The target is the CS domain of human cytochrome b5 reductase 4.

Target sequence: PSYPSYDWFQTDSLVTIAIYTKQKDINLDSIIVDHQNDSFRAETIIKDCLYLIHIGLSHEVQEDFSVRVVESVGKIEIVLQKKENTSWDFLG

Starting minibinder sequence: FSHLSLEEQLKVLAQDPNLSPEIRATAQKYRNVDKSDELERQFAASDLLDYLRIFAAKNPKYAIYVAAFERNMPFYRRHH

Co-folded model of the target and the binder:
């Protein structure tokens, strides 16, 4: 598996993980996000290569999430909802 | 540019003819976003930062624009 670089940022209520695949032909349907209260796992297959991220989160998140693909940059943004609206010092 | 507020920075970016059309359009979109819509605000900010980074990679004198805009973001980016 490939382990892509990623970044993150936050608002009052949201945490977003930006995953940089360096691939322009990302299929939204191939993205699998599997998270629980304090863990985050995402995987996708691009050109038969598995991309994997697994992060223990520093704070809890809610069940709902959204995914946005930014094809021009080869980026996947996954938006998590904070369980408590506090500022995170670390992603995980 | 570095001393400007976020709103002032967005106005400059939306009106600067030396910047790419994507930067101008995205800056204007960010100015127009409903402040209560957190998701739309962060998407506009993220898109603008992406376009600024792409532009600055080709135009190094604009690297200071990227750094200054990042500092004004309510959403601090942390690199892993």
């Amino acid at each position: 598996p490939s382990y892509p670089s990623y970044d993150w940022f936050q608002t009052d209520s949201l945490v977003t993980i930006a995953i940089y695949t360096k691939q322009k032909d990302i299929n939204l349907d191939s993205i699998i996000v599997d998270h629980q209260n304090d863990s985050f796992r995402a995987e996708t297959i691009i050109k038969d290569c598995l991309y994997l991220i697994h992060i223990g989160l520093s704070h809890e998140v809610q069940e709902d999430f959204s995914v946005r693909v930014v094809e021009s940059v080869g980026k996947i943004e996954i938006v998590l909802q904070k369980k408590e609206n506090t500022s995170w010092d670390f992603l995980g | 540019f570095s001393h400007l507020s976020l709103e002032e920075q967005l106005k400059v970016l939306a009106q600067d003819p030396n910047l790419s059309p994507e930067i101008r359009a995205t800056a204007q979109k960010y100015r127009n976003v409903d402040k209560s819509d957190e998701l739309e605000r962060q998407f506009a900010a993220s898109d603008l930062l992406d376009y600024l980074r792409i532009f600055a990679a080709k135009n190094p004198k604009y690297a200071i624009y990227v750094a200054a805009f990042e500092r004004n973001m309510p959403f601090y980016r942390r690199h892993h």

All structures and outcomes described here are computed predictions, not experimental measurements.

## Mutant 1

For R41→A/P74→K/Y76→L, the model predicts better binding than for the starting design. Binder loop residue Y76 only grazes the target, whereas L76 rests against target W8 and F90. K74 brushes target Q10, and position 41 in helix 3 has no lasting contact before or after. Leucine plausibly suits the aromatic patch, but its contribution is not isolated. This mutant becomes the reference, the best design so far and the basis for further mutations.

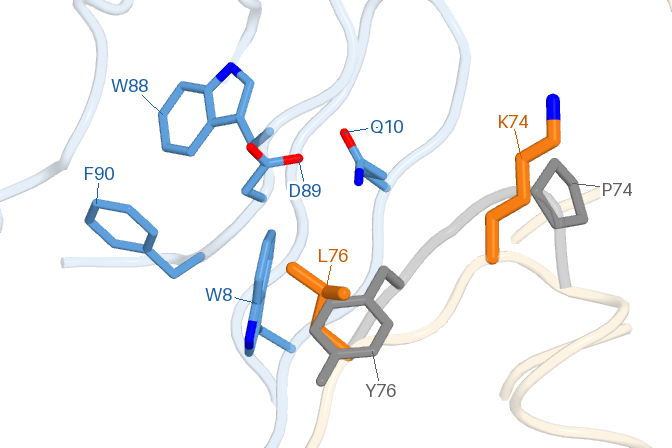
Y76→L and P74→K near target W8, Q10 and F90, with old side chains gray, new ones orange and target residues blue. Here and below, any dashes link polar atoms that lie close in one sampled model; the discussion ignores those that don't recur across predictions.

## Mutant 2

What L49→Y produces, in the model, is tighter binding. Neither side chain at this helix 3 position steadily touches the target, so the benefit is probably indirect. Binder D50 and Y51 settle against target Y20 and V73, respectively, while binder R53 loses its salt bridge to target D7. The mutation joins the reference.

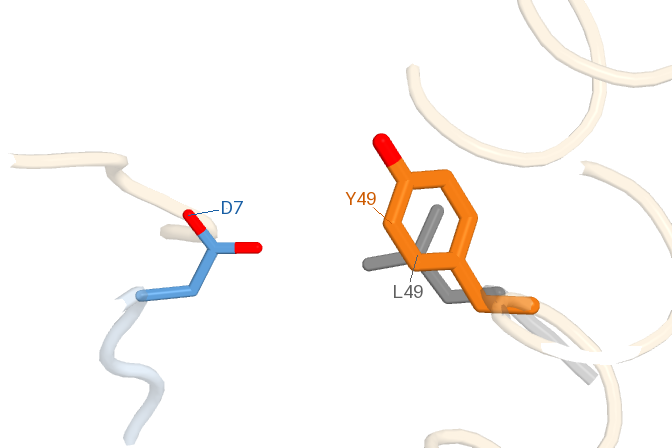
L49→Y, shown with target D7.

## Mutant 3

L76→P is predicted to preserve the reference's affinity. Leucine in this loop now lies against target F9, and proline meets target Q10 instead. The binder shifts, its L39 trading target L14 for S66, and such exchanges may roughly cancel. The reference keeps L76.

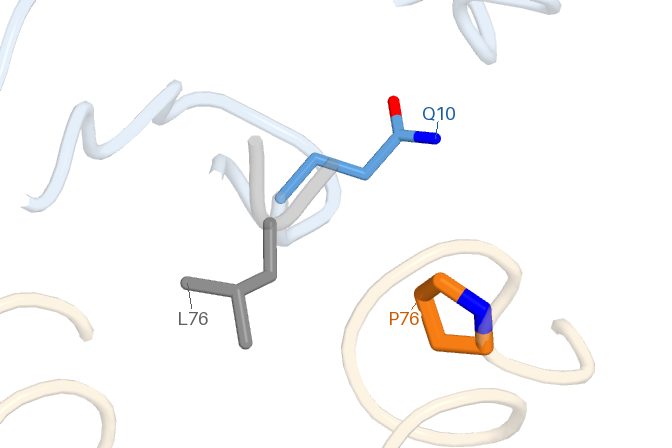
L76→P beside target Q10.

## Mutant 4

As the model sees it, S46→M/D47→E/F75→N is a large loss for binding. In the reference, helix 3 uses S46 to hydrogen-bond with target K75 and E77, and D47 to form salt bridges with target R68 and K75. Binder loop residue F75 touches target Q10. The mutant cannot be placed reliably, so its contacts are unknown. Longer side chains may disrupt the polar network, but no single mutation can be blamed. None is kept.

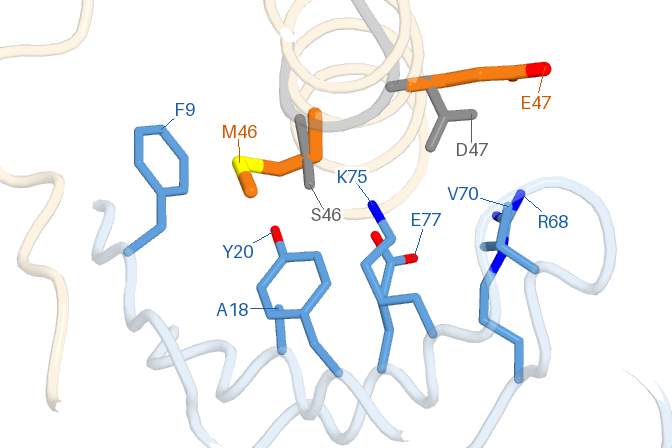
S46→M and D47→E, with target F9, R68, K75 and E77.

## Mutant 5

If tested, H79→Y is expected to come out level with the reference. Histidine in the binder's terminal strand only skims the target, while tyrosine lies against target D7 and hydrogen-bonds to it. Binder Q42 and S46, however, lose contact with target F9, possibly offsetting that gain. H79 stays.

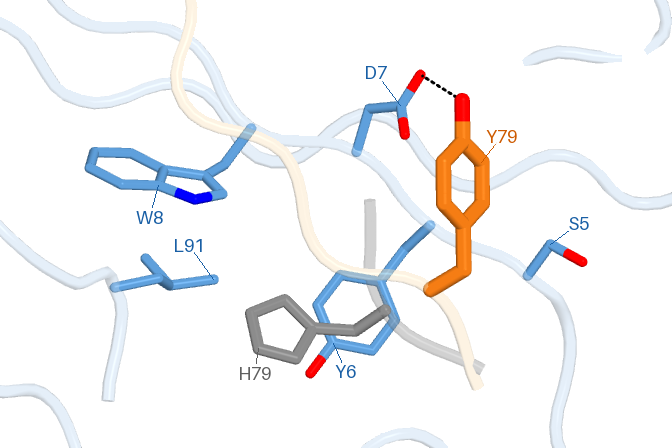
H79→Y near target Y6, D7 and W8.

## Mutant 6

The model output for F43→Y is impaired binding. This helix 3 residue still leans on target R68, adding a backbone hydrogen bond with it and contact with target V79. Meanwhile, binder E38 loses its packing against target T11 and its bond to the backbone of target S13. Accommodating the hydroxyl may thus disturb contacts further along the helix. F43 is retained.

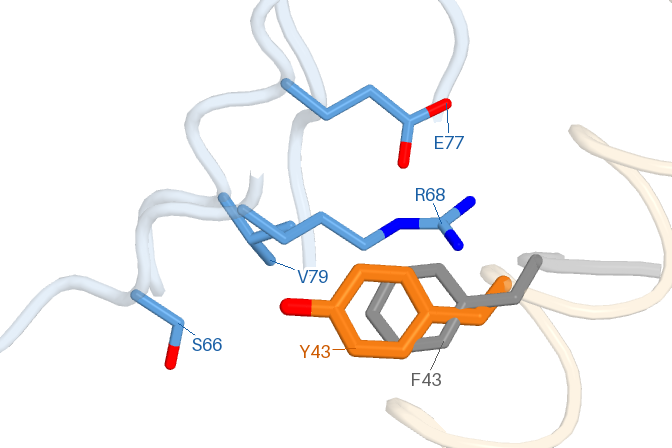
F43→Y among target S66, R68, E77 and V79.

## Mutant 7

What Q42→V/A67→E/K74→A produces is weaker predicted binding. In helix 3, Q42 touches target F9 and T11 and hydrogen-bonds to target T16. Valine, short and nonpolar, keeps only the F9 contact. Binder positions 67 in helix 4 and 74 in the loop have no stable target contact in either form. The missing hydrogen bond is a plausible cause, though the other mutations may contribute. The reference stands.

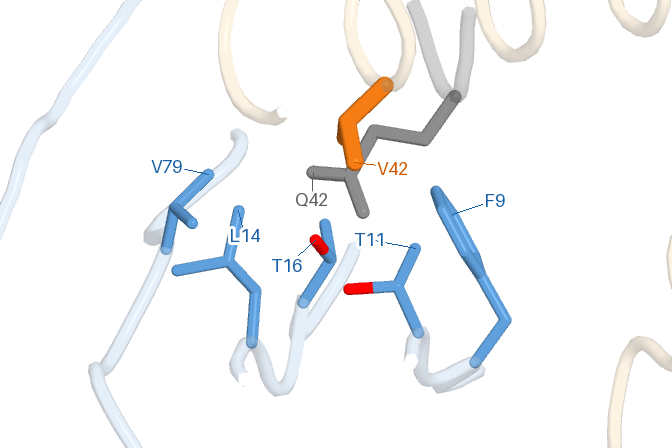
Q42→V facing target F9, T11 and T16.

## Mutant 8

Compared with the reference, A63→Y is predicted to reduce affinity. This helix 4 position engages the target with neither side chain, so direct contacts do not explain the result. A bulky ring may disturb the binder's own packing, which could explain why binder L39 leaves target L14 and binder D47 leaves target K75. Alanine stays.

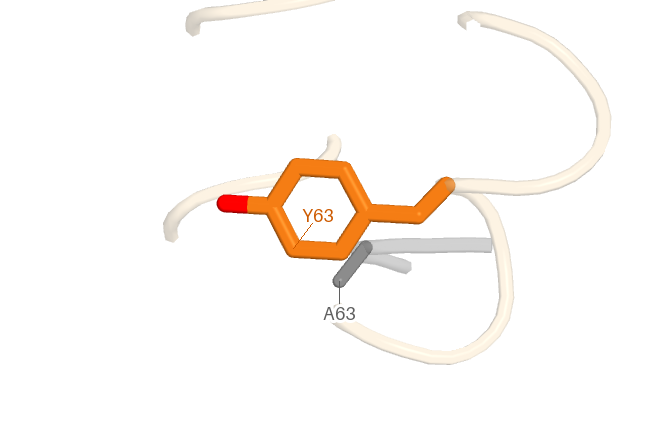
A63→Y, with no target residue near enough to draw.

## Mutant 9

In the model's view, R78→F is a slight gain for binding. This strand position gives up a salt bridge with target D7 to rest against target F9. Its binder neighbor R77 gains a backbone-to-backbone hydrogen bond with target Q10 and a hydrogen bond to target S87. Aromatic contact and strand pairing appear to narrowly outweigh the lost charge pair. This mutant becomes the reference.

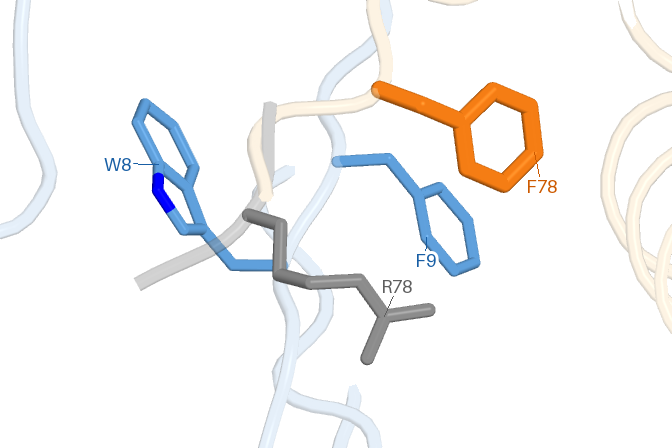
R78→F beside target W8 and F9.

## Mutant 10

In a test, F75→L is expected to fall behind the reference. The loop phenylalanine sits against target T11, whereas leucine only grazes target Q10. Binder Y51 and I54 also leave target V73, and binder R53 loses its hydrogen bond to target Y20, suggesting that the ring helps seat the wider interface. F75 is kept.

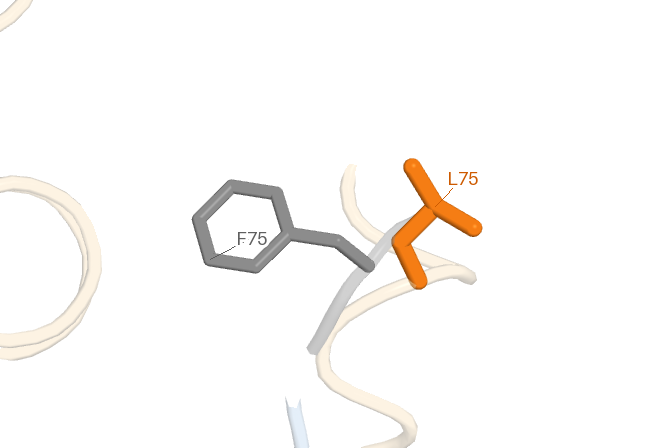
F75→L, with no target residue within drawing distance.

## Mutant 11

For Q42→W/F43→Y/F78→R, the model predicts essentially unaltered binding. In helix 3, W42 preserves glutamine's contacts with target F9 and T16 and adds a hydrogen bond to target E77, while Y43 adds target V79. In the strand, R78 leaves target F9 and pairs with the backbone of target W8. The binder shifts, and its E38 loses a hydrogen bond to target T11. Since Y43 and R78 each fare less well than phenylalanine in single comparisons, tryptophan may compensate, but it is not tried alone. The reference is unchanged.

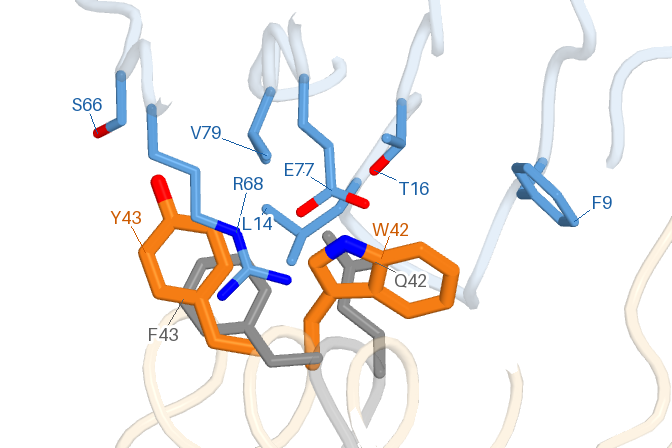
Q42→W and F43→Y near target F9, T16, R68, E77 and V79.

## Mutant 12

What E38→R/Q42→H/R77→H produces is far weaker predicted binding. The mutations replace three hydrogen-bonding residues: in helix 3, E38 bonds to target T11 and S13 and Q42 to target T16, while in the strand R77 bonds to target Q10 and S87. No dependable arrangement of the new complex emerges. Arginine cannot accept hydrogen bonds as glutamate does, which may matter at position 38, but the three effects cannot be separated. All are discarded.

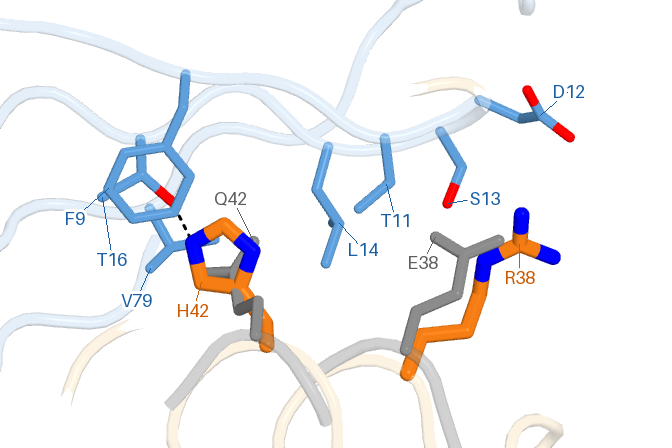
Q42→H and E38→R, with target T11, D12, S13 and T16.

## Mutant 13

Q42→M/L76→F/H79→R is predicted to lower affinity relative to the reference. In helix 3, M42 spreads over target F9, T11, L14, T16 and V79 but loses the hydrogen bond to T16. Loop position 76 moves from target F9 to pair with the backbone of target Q10, a pairing that binder R77 loses. Strand position 79 trades backbone pairing with target W8 for a salt bridge to target D7. The new contacts seem not to repay the lost hydrogen bonds, and the mutant is dropped.

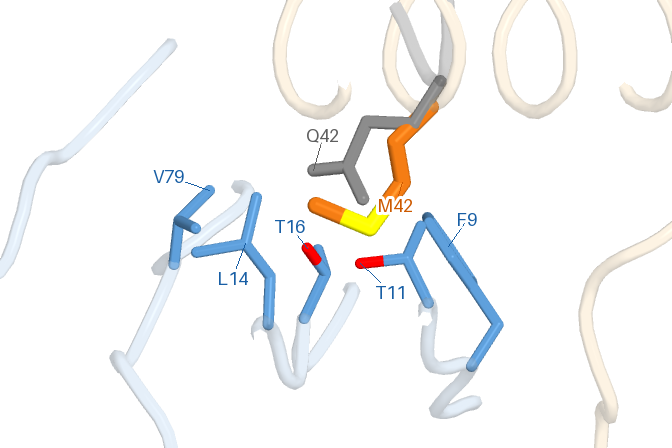
Q42→M among target F9, T11, L14, T16 and V79.

## Mutant 14

If tested, Q42→Y is expected to finish far behind the reference. Tyrosine keeps the contact with target F9 and the hydrogen bond to target T16, and adds one to target E77. Yet the binder shifts, its D47 losing target K75 and its D50 losing a hydrogen bond to target Y20. Tryptophan makes similar contacts in mutant 11 without a net penalty, so neither size nor local contacts fully explain the loss. Q42 stays.

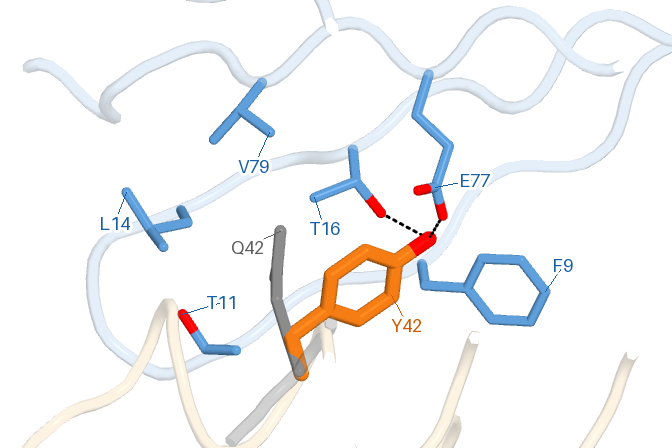
Q42→Y near target F9, T16 and E77.

## What the target favors

The best design is mutant 9, which carries R41→A/L49→Y/P74→K/Y76→L/R78→F. It is predicted to bind far better than the starting design, with moderate confidence in the modelled interface.

Final sequence: FSHLSLEEQLKVLAQDPNLSPEIRATAQKYRNVDKSDELEAQFAASDLYDYLRIFAAKNPKYAIYVAAFERNMKFLRFHH

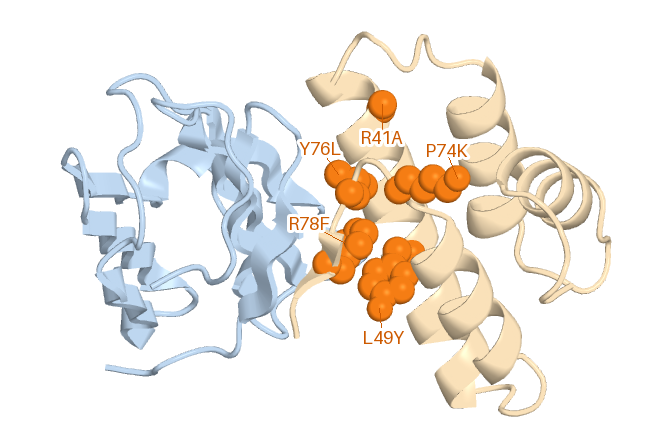
The final complex, with the target pale blue, the binder pale orange and side chains that differ from the start as orange spheres.

The predictions favor a helix that lays both polar and hydrophobic groups across the target's strands. Binder E38 hydrogen-bonds to target T11 and S13, Q42 to target T16, and the small S46 to target E77. Acidic binder residues meet the basic patch, D47 pairing with target R68 and K75, and D50 with target K75. Hydrophobic contact comes from binder L39 on target L14 and V79, F43 on target R68, and Y51 and I54 on target V73. Tyrosine at binder position 49 appears to help indirectly.

In the binder's tail, the predictions favor phenylalanine at 75 and, slightly, at 78, with R77 and H79 pairing along the backbone of target Q10 and W8. Proline at 76 and tyrosine at 79 are tolerated.

The predictions disfavor tyrosine introduced alone at binder position 42, 43 or 63, leucine at 75, and replacing several polar contact residues together. A side chain that gains contacts of its own can still cost the binder others elsewhere.